A nanobody against the DUF6894 domain

How does a small antibody hold a surface that is both charged and greasy? Our target, a DUF6894 domain-containing protein from the Rhizobium/Agrobacterium group, presents an acidic loop and strand beside a helix that mixes charged and hydrophobic side chains. Burying any of those charges costs the water around them, so a binder must offer something in return.

The target sequence is: MTRYFFHISQSGQTVLDHEGDEFASLDDARTNAVKAVRELVAAKIKSGLIILNEHMEVRDEADALRLIISFHEVIEGQLKR

The starting nanobody is: DVQLVESGGGVVQPGGSLRLSCVASGYSISIFRIGWYRQAPGKEREKVAHIGFSGTEYYADSAKGRFTISRDESKNTVYLQMNSLRPEDTAAYYCRANDLLTGKIYWGQGTLVTVSS

Computed backbone of the complex, before any changes:
């Protein structure tokens, strides 16, 4: 089990995840991060908020950046032209 | 604004069961890391369990195998099913939510659990 932290960068500021959650693998943490971003985007849409250039940074206990999940790219992945 | 209201505490005998509820208002619980802390008399508040917004569950060692956290998004409620209760589980139990989008932390008022003969 490895602890990962899910920080959110929005409007030039970062909201830090001080607690994190433990996962068996980075792939499990990635699945969690994508699901988390979907939930956050849905909440912002329901509140009438604009999705800007927000992203989620997934870091380990050494503060090494392991993943970046763009809110915009998650939305685009759900859209067809 | 988020409010958390706990219920389900009470007095039970050793080996008994209780189900705690935490009802959230204001926002959907789907955007929170939300769970339960407890504080026994003369002790520091400690985490018991939490559920992440993707459904990932965490249990403290003292709770593993006996307690189950769950959520019902349609009722905006998080539950703690406590089985095989022991006198050392006697504490005030608090619901805590961490809003990962804003960094804000919310606490409920607490519900008392007493395990005694």
């Amino acid at each position: 089990m490895t602890r990962y932290f899910f920080h959110i960068s929005q409007s030039g500021q970062t909201v830090l995840d001080h607690e994190g959650d433990e996962f068996a693998s980075l792939d499990d943490a990635r699945t969690n991060a994508v699901k988390a971003v979907r939930e956050l985007v849905a909440a912002k849409i329901k509140s009438g908020l604009i999705i800007l250039n927000e992203h989620m940074e997934v870091r380990d206990e050494a503060d090494a950046l392991r993943l970046i999940i763009s809110f915009h790219e998650v939305i685009e992945g759900q859209l067809k032209r | 604004d988020v409010q958390l209201v706990e219920s389900g505490g009470g007095v039970v005998q050793p080996g008994g069961s209780l189900r705690l509820s935490c009802v959230a208002s204001g926002y959907s619980i789907s955007i929170f890391r939300i769970g339960w802390y407890r504080q026994a008399p003369g002790k520091e508040r400690e985490k018991v369990a939490h559920i992440g917004f993707s459904g990932t569950e965490y249990y403290a060692d003292s709770a593993k195998g006996r307690f189950t956290i769950s959520r019902d998004e349609s009722k905006n409620t998080v539950y703690l099913q406590m089985n095989s209760l022991r006198p050392e589980d006697t504490a005030a139990y608090y619901c805590r939510a961490n809003d990962l989008l804003t960094g804000k932390i919310y606490w409920g008022q607490g519900t008392l659990v007493t395990v005694s003969s």

Numbering runs sequentially along each chain, without an antibody scheme. All structures and binding outcomes here are computed estimates, not measurements.

In the starting model, the binder's Arg33 and Arg96 face the target's acidic stretch from Asp17 to Asp21. Binder residues 30, 31, 53 and 54 meet the helix, and its Leu101 touches the target's Ile8 and Lys44. Every mutation is made in the nanobody, and each mutant is compared with the current lead, initially this starting design.

We begin in CDR3 with arginine 96 to asparagine, which ranks worse. Arginine forms a salt bridge with the target's Glu19, which the short, neutral amide hardly reaches. The binder's Tyr37 gains a hydrogen bond to that glutamate, apparently an insufficient substitute for the charge.

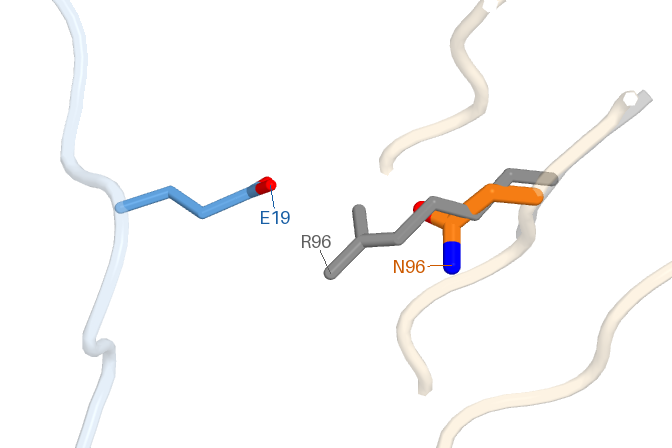
Arginine 96 to asparagine beside target Glu19, with the old side chain gray, the new one orange and target residues blue. Only one of the repeated predictions is pictured each time, with dashes for its possible hydrogen bonds; only those that persist from model to model count as bonds in the text.

Isoleucine 31 to tryptophan, arginine 96 to alanine and threonine 102 to methionine together rank far worse. In the lead, Ile31 rests against Glu39 and Leu40 of the target helix. The mutant cannot be placed reliably, so we have no new contacts to read. Removing the arginine is a plausible contributor, though the bulky indole could also matter.

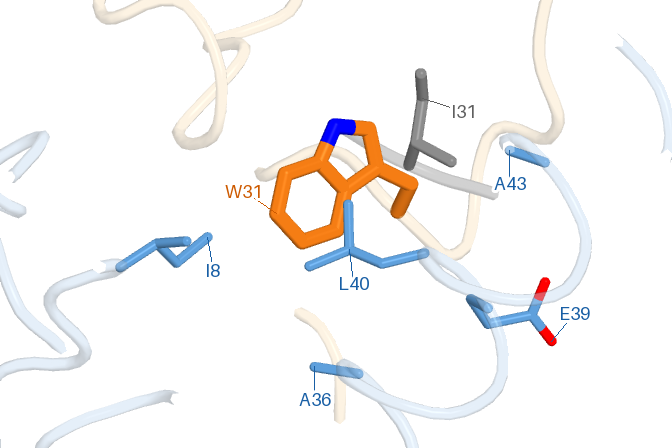
Isoleucine 31 to tryptophan, with target Ala36, Glu39, Leu40 and Ala43.

Serine 30 to lysine, in CDR1, leaves the ranking about where it was. A hydrogen bond to the target's Glu39 becomes a salt bridge. Perhaps the ion pair only repays the cost of desolvating and ordering a flexible lysine.

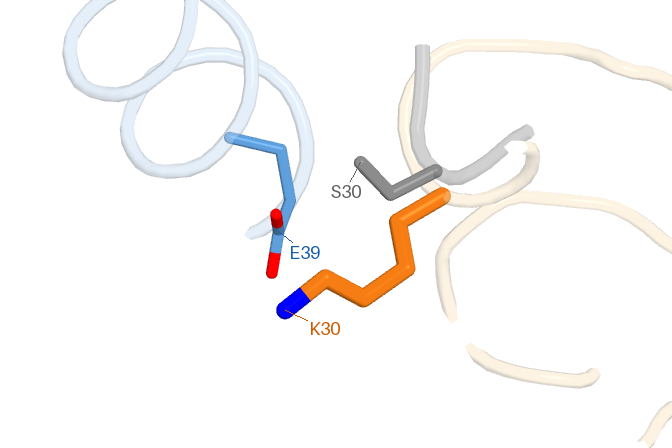
Serine 30 to lysine beside target Glu39.

Asparagine 98 to aspartate is predicted to impair binding. The asparagine in CDR3 only grazes the target's Glu19, and the mutant has no dependable docked structure. Since the shape hardly changes, repulsion between carboxylates is the natural inference.

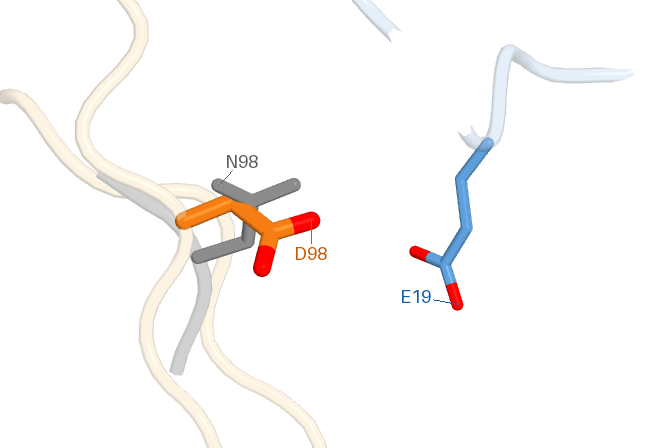
Asparagine 98 to aspartate near target Glu19.

Arginine 33 to histidine underperforms in silico. This CDR1 arginine forms salt bridges with the target's Asp17, Glu19 and Asp21. Histidine is shorter and mostly uncharged at neutral pH, so it probably cannot serve that cluster, although the mutant's placement is too uncertain to show it.

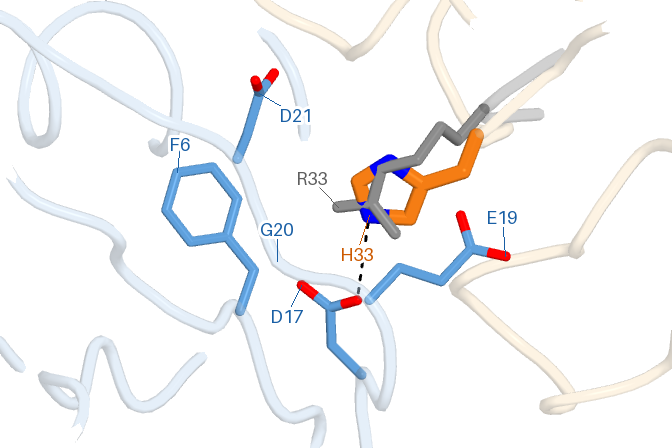
Arginine 33 to histidine, with target Asp17, Glu19, Gly20 and Asp21.

Next come phenylalanine 53 to tyrosine, leucine 100 to methionine and leucine 101 to tyrosine, with essentially no change in rank. Binder position 53 stays against the target's Ala36. The methionine turns glancing contacts into packing on target Ile8 and Met56, while the binder's Tyr101 keeps the leucine's partners and adds hydrogen bonds to target Lys44 and Glu54. A busier interface need not rank better.

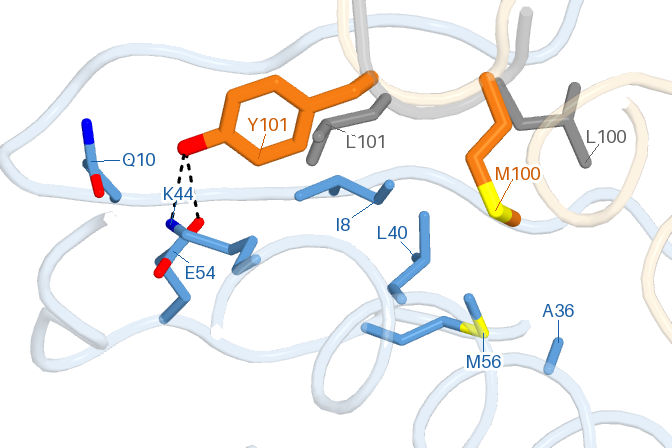
Leucine 101 to tyrosine and leucine 100 to methionine, with target Ile8, Lys44, Glu54 and Met56.

With serine 30 to tyrosine, predicted binding holds steady. The hydrogen bond to the target's Glu39 disappears and the ring merely brushes it, while the binder's Tyr58 gains contact with target Asp21. Taken with the lysine mutant, this suggests that little depends on the serine's bond.

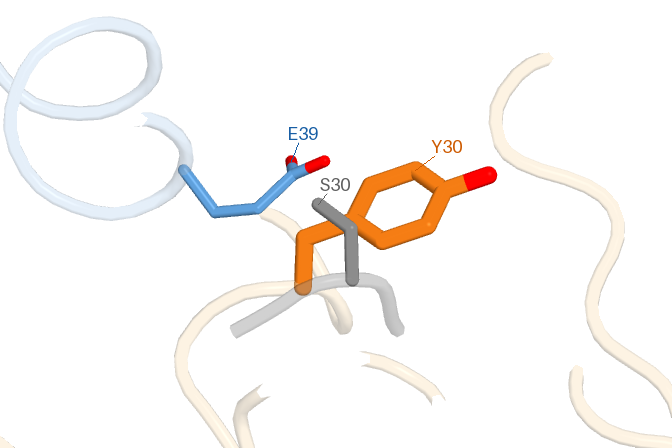
Serine 30 to tyrosine beside target Glu39.

Threonine 56 to glycine, asparagine 98 to leucine and leucine 101 to arginine finish level with the lead. Binder position 56 gives up faint contacts, and position 98 still only skims the target's Glu19. The new arginine leaves target Ile8 and Lys44 for Leu40, probably using its aliphatic stem. We still have the starting design as our lead.

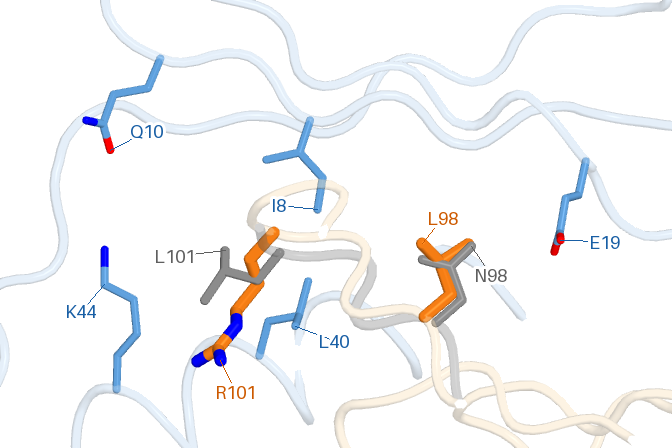
Leucine 101 to arginine and asparagine 98 to leucine, with target Ile8, Glu19, Leu40 and Lys44.

Phenylalanine 53 to histidine, in CDR2, ranks far better. Phenylalanine lies against Ala36 of the target helix. Histidine keeps that contact, adds Lys35, and makes a hydrogen bond involving backbone with the target's Asn32. Nearby, the binder's His50, Ser54 and Thr56 settle against target Asp21, Thr31 and Phe23, respectively, while its Ser30 loses the bond to Glu39. The gain may come from reseating the whole loop more than from the imidazole itself. This mutant becomes the current lead.

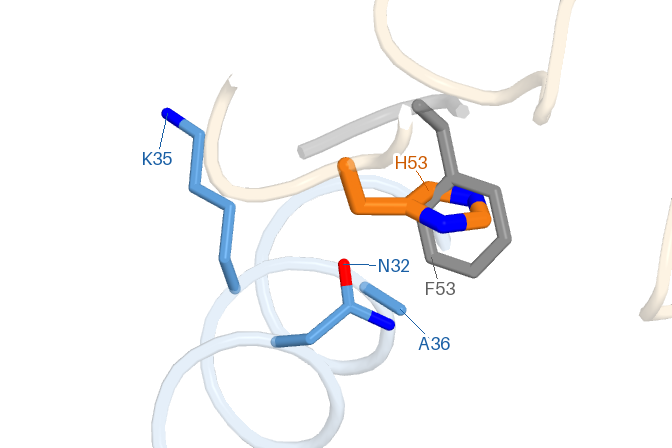
Phenylalanine 53 to histidine, with target Asn32, Lys35 and Ala36.

On that background, tyrosine 58 to phenylalanine, leucine 100 to tyrosine and glycine 103 to glutamate underperform by a wide margin. The phenylalanine gains packing on target Asp21 and Phe23, but the new tyrosine loses leucine's close fit against Asp17. The glutamate lies against target His18, bringing negative charge to an acidic loop, and the binder's Arg33 loses a bond to the backbone of target Gly20. We cannot apportion the damage.

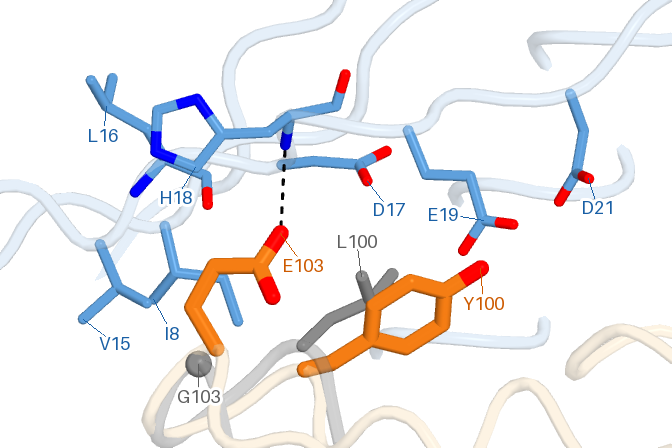
Leucine 100 to tyrosine and glycine 103 to glutamate, with target Val15, Asp17, His18 and Glu19.

Glycine 52 to asparagine, glycine 55 to aspartate and asparagine 98 to tyrosine are together predicted to improve binding. The new CDR2 residues make little or no target contact. At binder position 98, a hydrogen bond to the target's Glu19 gives way to packing on Asp17 and Glu19 and hydrogen bonds to the backbone of Leu16 and His18. That makes tyrosine the most visible candidate, though replacing glycines could also stiffen CDR2. All three mutations pass into the new lead.

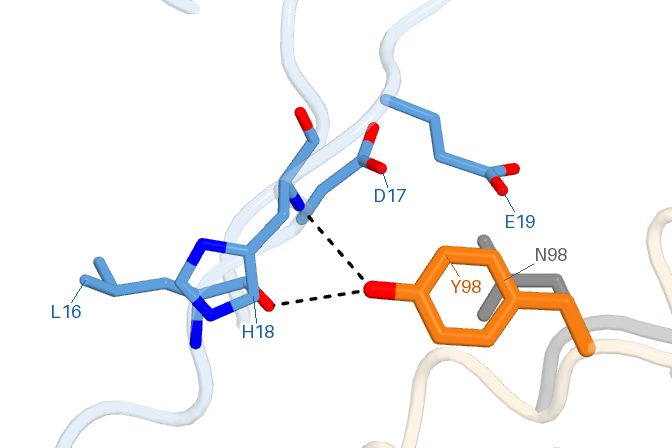
Asparagine 98 to tyrosine, with target Leu16, Asp17, His18 and Glu19.

Combining tyrosine 27 to glycine, leucine 100 to phenylalanine and threonine 102 to valine ranks far worse. Binder positions 27 and 102 have little or no target contact before or after. The phenylalanine keeps target Asp17 and adds Phe6, but the binder's Tyr98 loses its hold on target His18 and Glu19, and its Leu101 leaves Ile8. The larger ring may displace its neighbors, or losing Tyr27 may loosen CDR1.

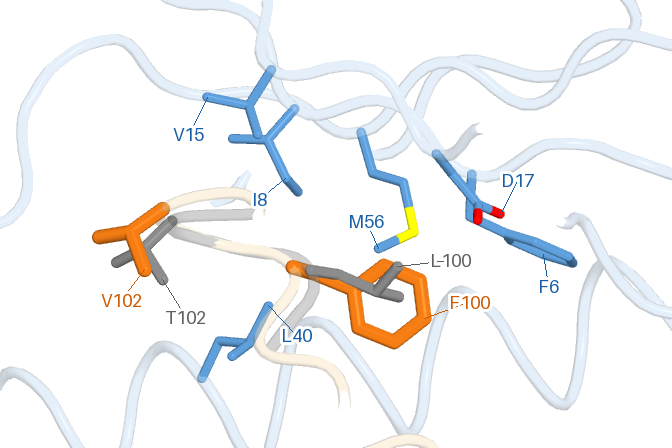
Leucine 100 to phenylalanine and threonine 102 to valine, with target Phe6, Ile8, Val15 and Asp17.

Phenylalanine 32 to leucine is predicted to impair binding greatly. Neither side chain keeps in touch with the target, so the effect looks indirect. The binder's Ile31 gains helix contacts, but its Arg33 comes away from target Gly20, and its Leu101 from Leu40 and Phe71. The phenylalanine may support the loops from within.

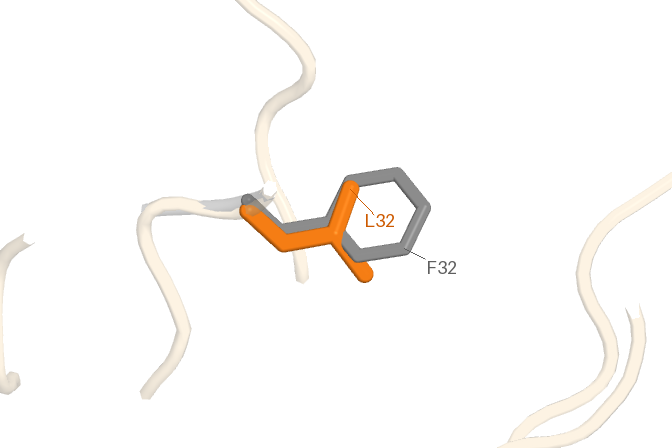
Phenylalanine 32 to leucine, with no target residue near enough to draw.

Now take tyrosine 58 to valine, leucine 100 to aspartate and glycine 103 to histidine, which rank far worse. Valine loses tyrosine's packing on target Asp21 and Glu22 and its bond to the Glu22 backbone. Aspartate abandons target Asp17, as like charges might. Histidine, unlike glycine, fits against target residues 15 to 17 and bonds to the Phe6 backbone, but the binder's Arg33 loses its salt bridges to Glu19 and Asp21, probably a costly trade.

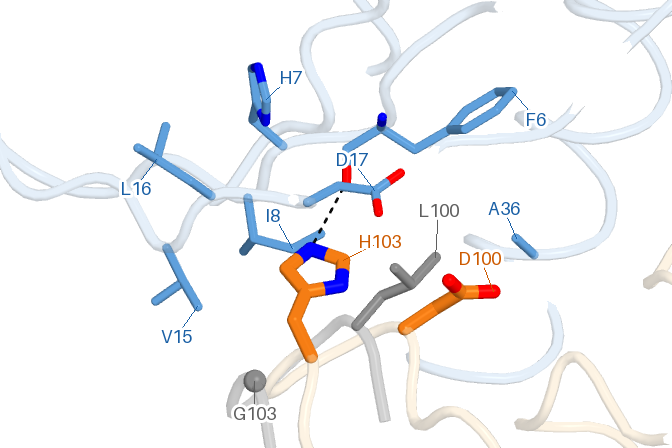
Glycine 103 to histidine and leucine 100 to aspartate, with target Phe6, Val15, Leu16 and Asp17.

Histidine 53 to leucine makes no appreciable difference in silico. Leucine exchanges the target's Asn32 and Lys35 for Leu40 while keeping Ala36. The binder's Asn52 and Ser54 gain hydrogen bonds to Asn32, which may compensate. In this background, then, the imidazole appears dispensable. The lead keeps its histidine.

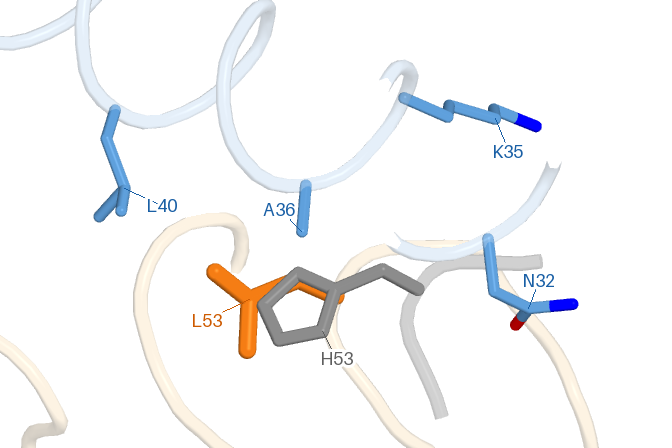
Histidine 53 to leucine, with target Asn32, Lys35, Ala36 and Leu40.

Histidine 53 to phenylalanine, tyrosine 98 to asparagine and leucine 101 to glutamate also rank alongside the lead. Phenylalanine now reproduces histidine's helix contacts, including the backbone bond with target Asn32. Asparagine trades tyrosine's loop contacts for a bond to target Glu19. Glutamate keeps target Ile8 and Leu40, loses Phe71 and pairs with Lys44, though it approaches the like-charged Glu54. Effects may cancel here, but the result cautions us against crediting the binder's Tyr98 alone for the earlier gain.

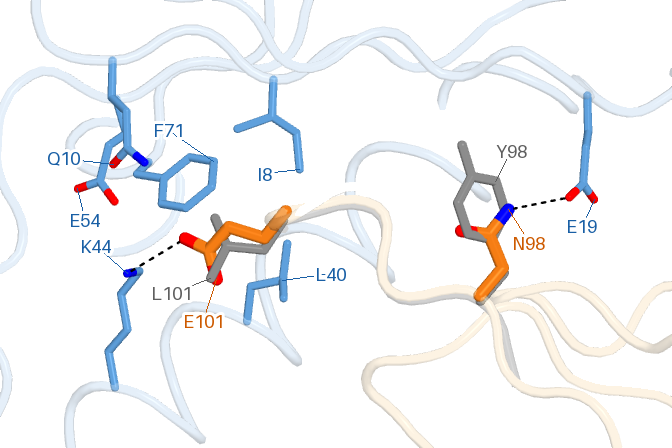
Leucine 101 to glutamate and tyrosine 98 to asparagine, with target Ile8, Glu19, Leu40, Lys44 and Glu54.

Arginine 33 to lysine underperforms badly in silico. Lysine retains the salt bridge to target Glu19 and bonds to the Gly20 backbone, but loses Asp17 and Asp21. As histidine also fell short, the site seems to need both the charge and the broad hydrogen-bonding reach of a guanidinium group.

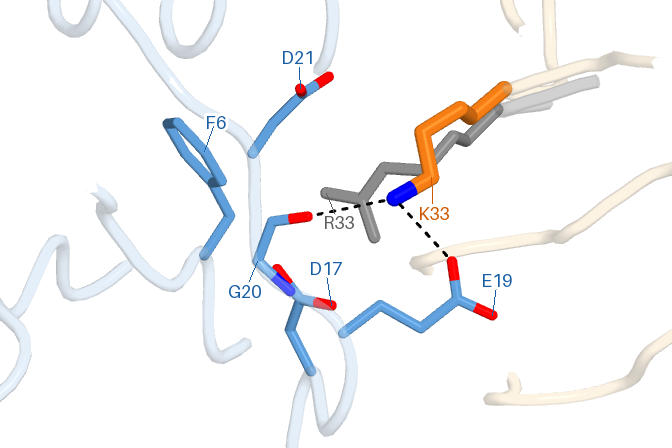
Arginine 33 to lysine, with target Asp17, Glu19, Gly20 and Asp21.

Glycine 103 to glutamine ranks far worse. Where glycine scarcely meets the target's Val15, glutamine presses against it and bonds to His18 and the Leu16 backbone. Meanwhile the binder's Tyr98 loses its own bond to Leu16, and its Leu101 loses target Leu40 and Phe71. A side chain here may push CDR3 out of position, which would also fit the glutamate and histidine mutants.

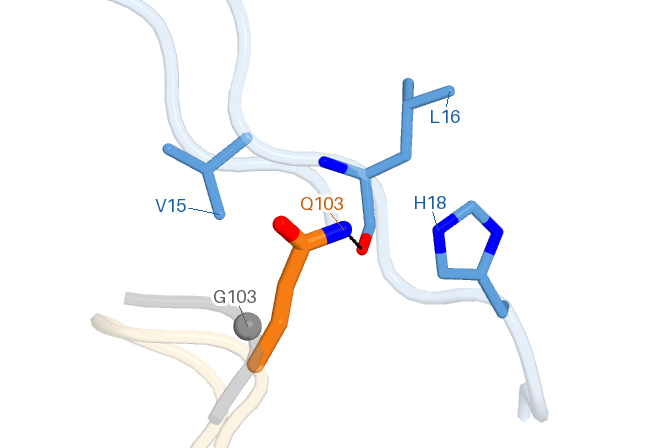
Glycine 103 to glutamine, with target Val15, Leu16 and His18.

The best design overall therefore carries glycine 52 to asparagine, phenylalanine 53 to histidine, glycine 55 to aspartate and asparagine 98 to tyrosine. It ranks far better than the start, and its interface is predicted with confidence.

Its sequence is: DVQLVESGGGVVQPGGSLRLSCVASGYSISIFRIGWYRQAPGKEREKVAHINHSDTEYYADSAKGRFTISRDESKNTVYLQMNSLRPEDTAAYYCRAYDLLTGKIYWGQGTLVTVSS

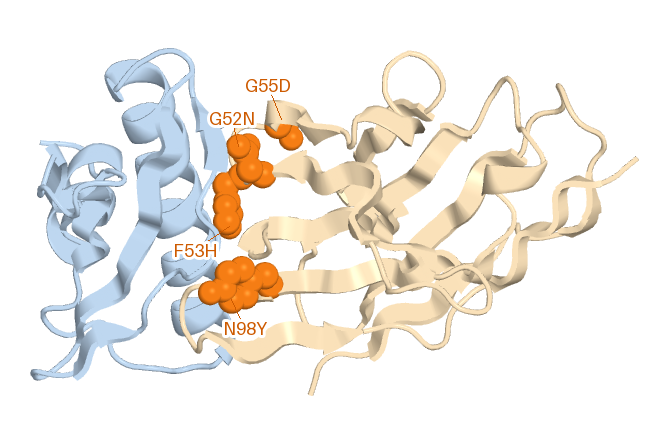
The final complex, with the target pale blue, the binder pale orange and side chains that differ from the start as orange spheres.

So what does this target want? The predictions favor arginines at binder positions 33 and 96, facing the acidic stretch of Asp17, Glu19 and Asp21, with the binder's His50 and Tyr58 continuing along the adjoining strand. They favor a CDR2 seated against target Asn32 and Ala36, achieved here with histidine at position 53, although leucine serves equally once Asn52, Asp55 and Tyr98 are present. Binder position 98 suits a neutral residue, with tyrosine able to bond to the target loop's backbone. Leu101 covers the target's Ile8, Leu40, Lys44 and Phe71, yet this position, like position 30, appears tolerant.

The predictions argue against aspartate at binder position 98, replacing either arginine, shrinking Phe32 or adding a side chain at Gly103. Leucine or methionine looks safest at position 100, although rings and aspartate were only tried alongside other mutations. Above all, the models disfavor new contacts that come at the expense of the existing grip on the acidic stretch.